# Designing a minibinder for the copper chaperone PCu(A)C

The site chosen on PCu(A)C, a copper chaperone from Neisseriaceae, posed a problem of mixed chemistry. Its strands and loops presented methionines, prolines and a phenylalanine among charged side chains and exposed backbone. A binder had to cover the greasy groups without depriving the polar ones of partners.

Target sequence: MKLKQIVILSGLLLAAAAQAEVRASQAWARFTVPGMNSGGVFMQLENGSPADALIGGSSPVAESVEIHEHVMAGGNMRMQAMPQGLPLPTNTRTELKPGSYHVMLIGLKQPLTAGSRFPLTLKFRHAPEQTVQVEVKSPSDEAGGGQHHHHHHHTH

Starting 90-residue minibinder: EAEEVYEEIVKYLKAGDWESLLQFEKKYGLEVNISSKKSEFQELAVYSKKFLAILAKDGKFIFYRKNGSHEEISEEEFFKYLKKALEEYQ

This is the structural model for those sequences.
Amino acid sequence: MKLKQIVILSGLLLAAAAQAEVRASQAWARFTVPGMNSGGVFMQLENGSPADALIGGSSPVAESVEIHEHVMAGGNMRMQAMPQGLPLPTNTRTELKPGSYHVMLIGLKQPLTAGSRFPLTLKFRHAPEQTVQVEVKSPSDEAGGGQHHHHHHHTH
Amino acid sequence: EAEEVYEEIVKYLKAGDWESLLQFEKKYGLEVNISSKKSEFQELAVYSKKFLAILAKDGKFIFYRKNGSHEEISEEEFFKYLKKALEEYQ
Repeated sequence: MKLKQIVILSGLLLAAAAQAEVRASQAWARFTVPGMNSGGVFMQLENGSPADALIGGSSPVAESVEIHEHVMAGGNMRMQAMPQGLPLPTNTRTELKPGSYHVMLIGLKQPLTAGSRFPLTLKFRHAPEQTVQVEVKSPSDEAGGGQHHHHHHHTH
Repeated sequence: EAEEVYEEIVKYLKAGDWESLLQFEKKYGLEVNISSKKSEFQELAVYSKKFLAILAKDGKFIFYRKNGSHEEISEEEFFKYLKKALEEYQ
């Protein structure tokens, strides 16, 4: 009950801790038409670790990535970059959604095609980098969505 | 309501008030992208089920068809398509 059990528990705890530190999920983007310079990416960020921040990212589909917020200032909606990053408090869930926080792809190398997927690497202040697959959605989620939801709703 | 939203969007576009367009993204098929340095780029895409999209970018207006073709259009034509697209989101 000694060294062998401790090693097994330590191994399991490390795997769980690494998976639970900062977790991005449900990443999606709206499709873009030719000639658009940019596109927004949205997702869920869960931080089960000490306070952190989403400070940047990269993707082969764009020249650069910025973190943006929409904020009310003086009664007006504004968009501004967050060069110091988006804070991720411990034990919180942060939603990046239209009209709030999002990842901005800048300098699109080609249009984001509905139904396609592309990688996005997220950079954190403390946590290791994390690469997620971003699903490109059409204006109608059901038209551009995966086939796992309901086979009867849309045929494309 | 679509007429009121249309008039507001036209007003903001003509005034160069790109940030005020952000309020319409959630309910309508608008995508408003503004660089961290506003002078780098500002673009508005409006998506439609009838055609594909219209784009306002760099002082130009572009119309996109579902077949993948696109063409530059006038500001007057852009606002015409804008009105049609907004009627879809009521």

All structures and binding effects were evaluated in silico, and none was measured. Each mutant was built on the best design so far, the incumbent, and its edits were carried forward only if it outranked that design.

## Helix 2 and the neighbouring strands

Grafting K26E/K27D/G29A onto the starting design improved its predicted grip, making this mutant the incumbent. None of the three original residues had held a steady contact. Afterwards the binder's Glu26, in helix 2, grazed the target's Pro98 and Gly99, while the other two positions stayed free. Exchanging two lysines for acids may have suited a site bearing arginines and a lysine, but no single edit could be credited.

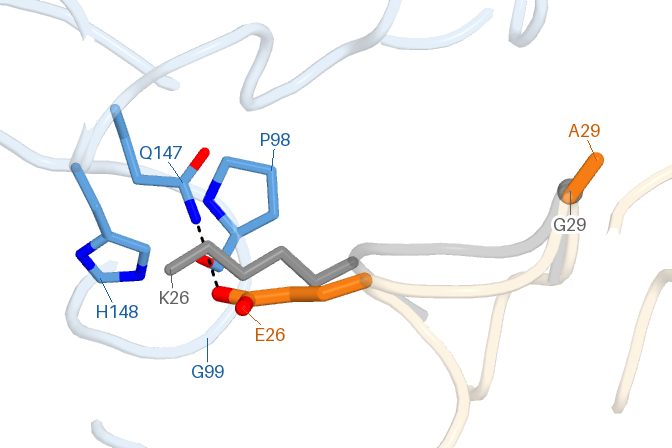
K26E and G29A near the target's Pro98 and Gly99, with old side chains gray, new ones orange and target residues blue. In every panel, a dashed line is a polar contact in that particular model; some don't hold up in repeat predictions, and the text doesn't count them.

K57Y made the binder a poorer predicted partner. Lys57, in its strand 3, had rested against the target's Gly35, whereas tyrosine found no lasting contact. A flexible chain probably reached this loop more easily than a rigid ring.

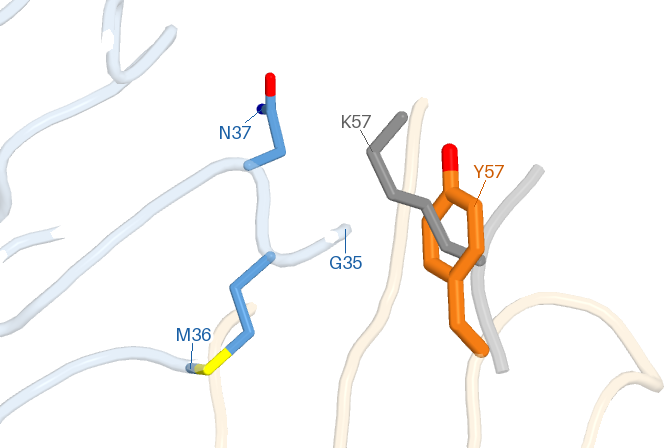
K57Y beside the target's Gly35, Met36 and Asn37.

The mutant E19W/E26L/F41S was classed as reducing predicted affinity. The binder's Glu19, in helix 2, had formed a salt bridge with the target's Arg78 and a hydrogen bond to the Met79 backbone. Tryptophan lay against both residues but made neither bond. Shrinking the binder's loop residue Phe41 to serine also gave up packing on the target's Asn37, Ser38 and Ile106. These losses plausibly outweighed the new packing of Leu26 on the target's Pro98 and Gly99.

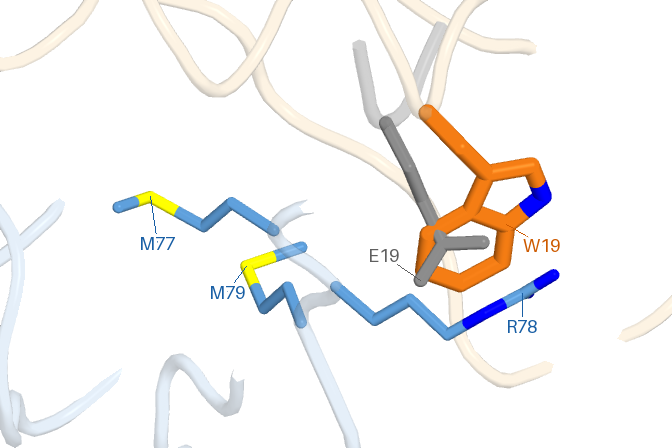
E19W beside the target's Met77, Arg78 and Met79.

Adding E26S/E31L/K57R loosened the modelled grip. In strand 1, the binder's Glu31 had lain against the target's Arg30, a natural partner for an acid, whereas leucine contacted the target's Met36 instead. The binder's Ser26 only brushed the target's Pro98, and its Arg57 hydrogen-bonded to the target's Gly35 backbone. That new bond apparently did not compensate for the losses, which included the bond from the binder's Glu19 to the target's Met79.

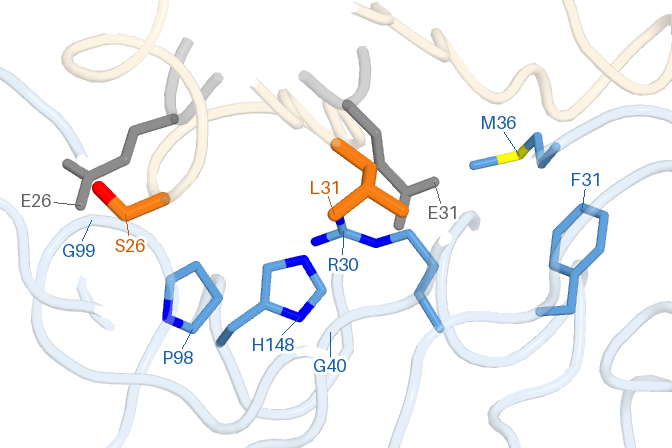
E31L and E26S with the target's Arg30, Met36, Pro98 and Gly99.

## The binder's sheet and the target's methionines

With L30I/E43P/Y64R, the binder was expected to bind far worse. No reliable pose emerged, so only the old contacts could be read. The binder's Leu30 had merely skimmed the target's Arg30, but its Glu43, in strand 2, had hydrogen-bonded to the target's Asn37 and Ser38. Its Tyr64, in strand 4, had covered the target's Val33 and Pro34 and bonded to the Pro34 backbone. Proline lacks a backbone NH and may also have disrupted the sheet itself.

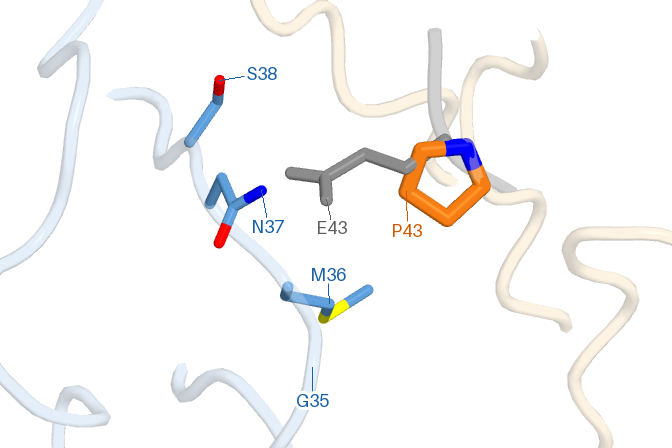
E43P with the target's Met36, Asn37 and Ser38.

I34Y/Y89L fell among the mutants that lowered predicted affinity. Tyrosine in the binder's strand 1 kept isoleucine's packing on the target's Met79 and added a hydrogen bond to its backbone. However, the pose shifted, and the binder's Glu19 lost its own bond to that backbone, so the ring may simply have displaced an existing partner. Position 89, in the binder's helix 3, made no steady contact before or after.

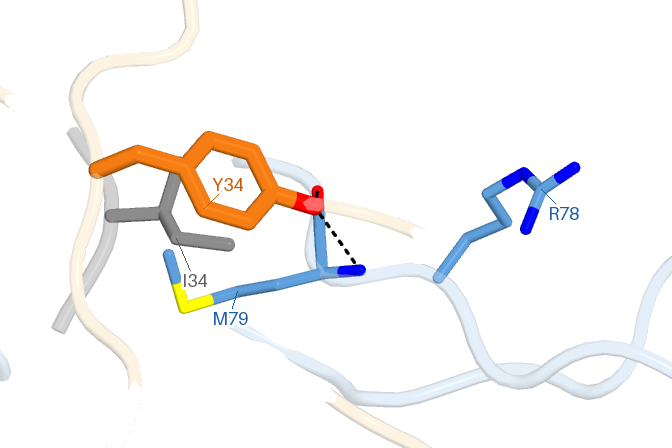
I34Y beside the target's Arg78 and Met79.

Grafting on E26K/E43L greatly weakened the predicted grip. The binder's Lys26 grazed the same loop residues as glutamate had, though with the opposite charge. Its Leu43 still touched the target's Met36 but could not reproduce glutamate's hydrogen bonds to Asn37 and Ser38, and its Asn33 lost packing on the target's Ser38 and Met104. Stripping this polar patch of its partner was a likely cost, although the charge reversal could have contributed.

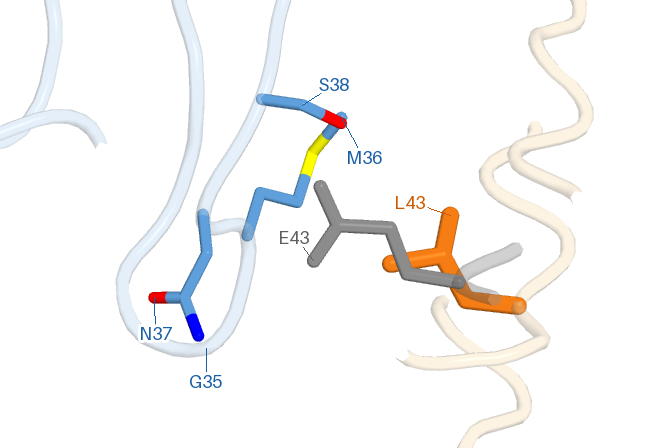
E43L with the target's Met36, Asn37 and Ser38.

A45V made the binder a better predicted partner and became part of the incumbent. Both alanine and valine, in strand 2, packed on the target's Met36. Valine favors strands, and its two extra carbons probably fitted the methionine more snugly. Some distance away, the binder's Glu25 gained hydrogen bonds to the target's His102 and Gly99 backbone.

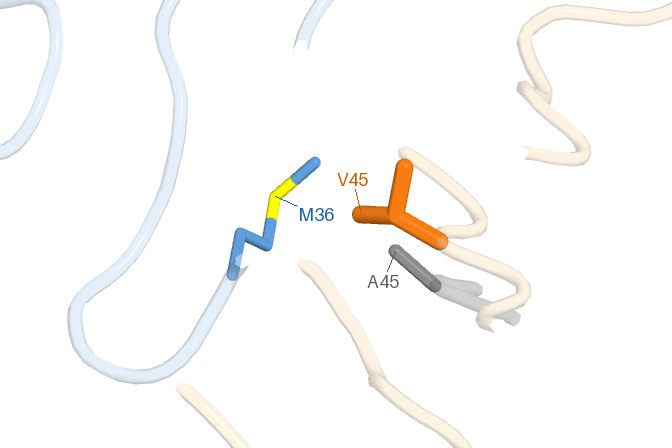
A45V against the target's Met36.

## The rim near the target's Gly99 and outlying positions

E26F was classed as affinity-reducing in the model. Where the binder's glutamate had only grazed the target, phenylalanine packed on the target's Met77 and Gly99. Yet the binder's Gln23 lost its contact with Met77, and its Glu19 and Glu25 lost their bonds to the target's backbone. The ring seemed to gain its place at its neighbours' expense.

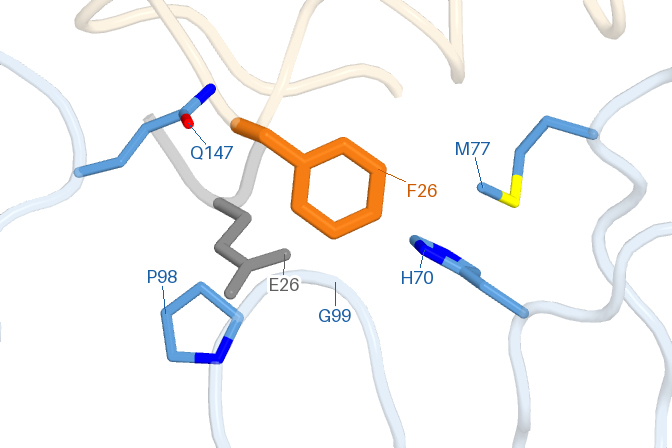
E26F among the target's His70, Met77, Pro98 and Gly99.

Introducing E26F/I34Y/Y89L slackened the computed grip. The pose moved, leaving the binder's Phe26 without a steady partner, and Leu89 gave up tyrosine's contact with the target's Gly144. The binder's Tyr34 again bonded to the target's Met79 backbone while its Glu19 let go. A new salt bridge from the binder's Glu25 to the target's Arg30 was apparently insufficient compensation.

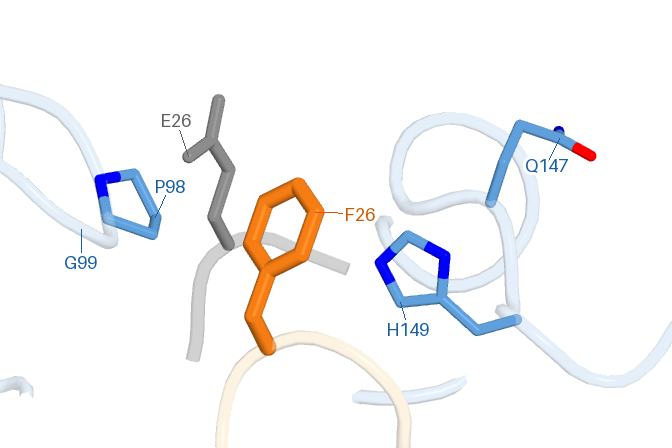
E26F near the target's Pro98 and Gly99.

With K66F, the binder was predicted to bind worse. Neither side chain at this binder loop position touched the target steadily, so direct contacts did not explain the result. Elsewhere, the binder's Gln23 left the target's Met77, and its Glu25 lost the bond to the target's His102.

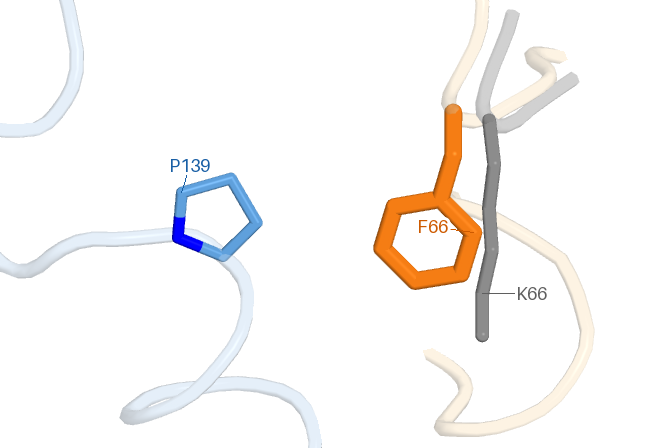
K66F with the target's Pro139.

V10I/L22V was classed as enhancing predicted affinity and became the incumbent. Position 10, in the binder's helix 1, stayed clear of the target. In helix 2, Leu22 had packed on the target's His70, Met77 and Met79, and valine kept the first two while exchanging Met79 for Gly99. The shorter side chain may have let the helix settle better, despite some lost packing on the target's Asn37 and Pro139. An internal effect of Ile10 could not be excluded.

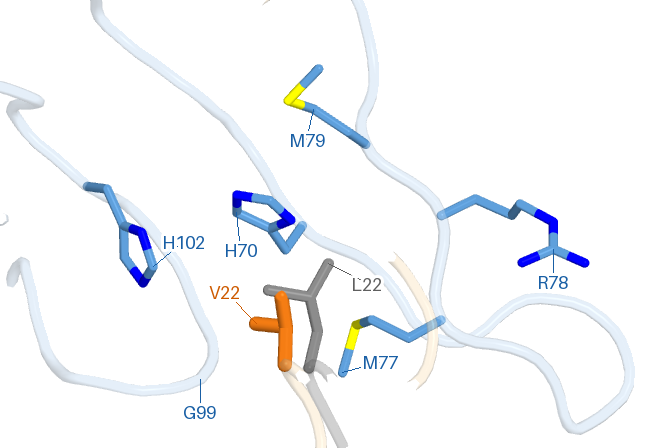
L22V among the target's His70, Met77, Met79 and Gly99.

## Helix 2 against the target's Met77

Grafting E26F onto this incumbent sharply loosened its predicted grip. The binder's Glu26 had lightly touched the target's Lys97 and Pro98, whereas the ring pressed on His70, Met77 and Gly99. The pose shifted, breaking the salt bridge from the binder's Asp17 to the target's Arg78 and the bond from its Glu19 to the target's Met79. As a lone edit, it suggested that bulk here dislodged the start of helix 2.

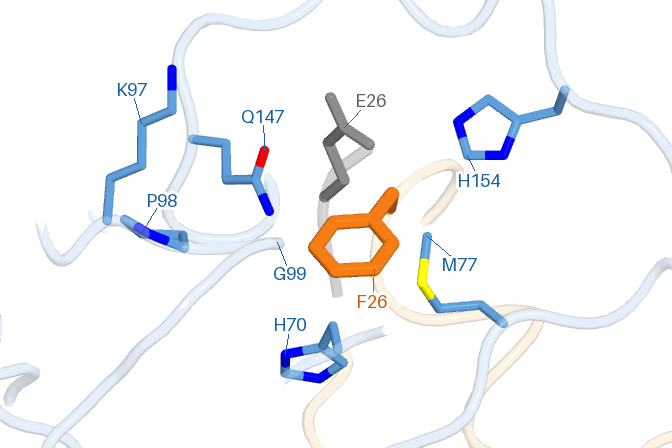
E26F among the target's His70, Met77, Lys97 and Gly99.

V22L/E26F/K66F left the binder a much poorer predicted partner. Its restored Leu22 reached the target's Arg78 and Met79, its Phe26 lay on the target's Met77 and Gly99, and its Phe66 stayed free. The pose again moved and the same two polar links broke, so returning to leucine did not make the ring tolerable.

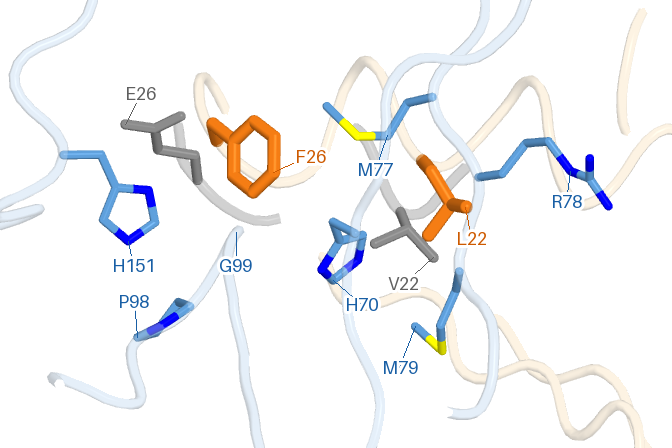
V22L and E26F with the target's His70, Met77, Met79 and Gly99.

The mutant E26F/Y89L was classed as strongly reducing predicted affinity. The binder's Phe26 packed only on the target's Met77, and Leu89 lost tyrosine's faint contact with the target's Glu142. The binder shifted, with Asp17 and Glu19 losing their links as before. Since E26F alone had done similar damage, the second edit was not needed to explain it.

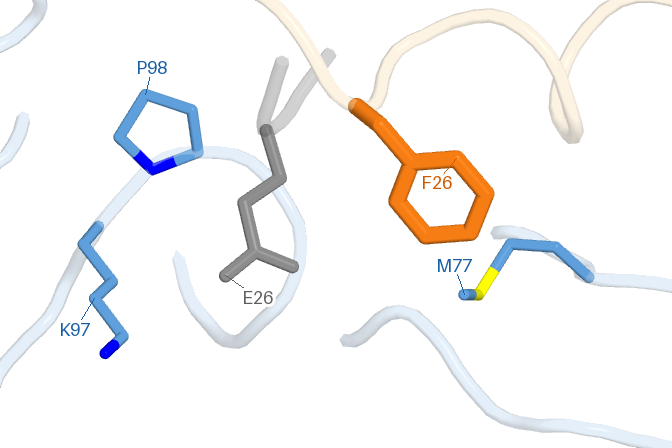
E26F near the target's Met77, Lys97 and Pro98.

Placing E26F/I34Y/Y89L on the present incumbent greatly loosened the modelled grip. In a displaced pose, the binder's Phe26 met the target's His70, Pro98 and Gly99, while its Leu89 made no steady contact. Its Tyr34 bonded to the target's Met79 backbone, but this apparently could not replace the links lost once more by its Asp17 and Glu19.

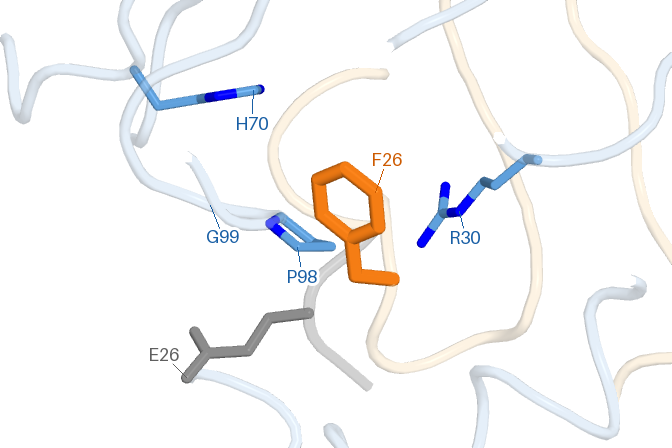
E26F with the target's Arg30, His70, Pro98 and Gly99, with the old binder laid onto the new pose.

## Strand 2 against the target's Phe31

With Y47W, the binder was expected to bind far worse. Its Tyr47 had packed on the target's Arg30 and Phe31 and hydrogen-bonded to the Phe31 backbone. Tryptophan covered Phe31, Val33 and Met36 but made no such bond. The pose shifted, and even the binder's distant Asp17 and Glu19 lost their links. Tyrosine's size and hydroxyl probably both helped to hold the binder in register.

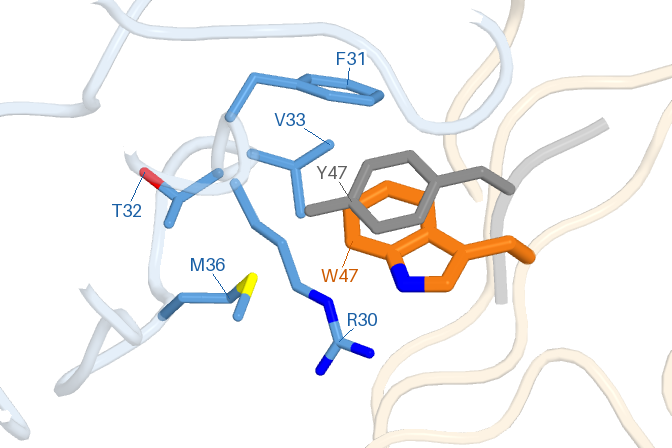
Y47W among the target's Arg30, Phe31, Val33 and Met36.

## What the site favored

The best design carried V10I/L22V/K26E/K27D/G29A/A45V. It ranked far above the start in predicted binding, and its interface was modelled with confidence.

Final sequence: EAEEVYEEIIKYLKAGDWESLVQFEEDYALEVNISSKKSEFQELVVYSKKFLAILAKDGKFIFYRKNGSHEEISEEEFFKYLKKALEEYQ

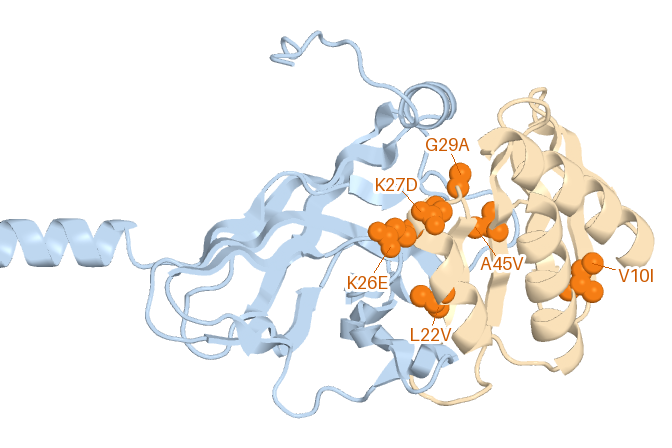
The final complex, with the target pale blue, the binder pale orange and side chains that differ from the start as orange spheres.

The predictions favored compact hydrophobic residues against the target's methionines: binder Val45 on Met36, Val22 on Met77 and Ile34 on Met79. The binder's aromatic contacts came from Tyr47 and Tyr64, which bonded to the backbone at the target's Phe31 and Pro34, and from Phe41 on the target's Ile106.

Around this packing, the predictions favored acids with defined partners. The binder's Asp17 and Glu31 paired with the target's Arg78 and Arg30, respectively. Its Glu19 bonded to the target's Met79 backbone, its Glu25 to Gly99 and His102, and its Glu43 to Ser38. Several of these were changed only in combination or not at all, so their individual worth remained uncertain.

The models disfavored phenylalanine at binder positions 26 and 66, tryptophan at 47 and tyrosine at 57, along with mutants that removed Glu43. Above all, they argued against adding bulk that gained local packing while pulling the binder off its existing hydrogen bonds and salt bridges.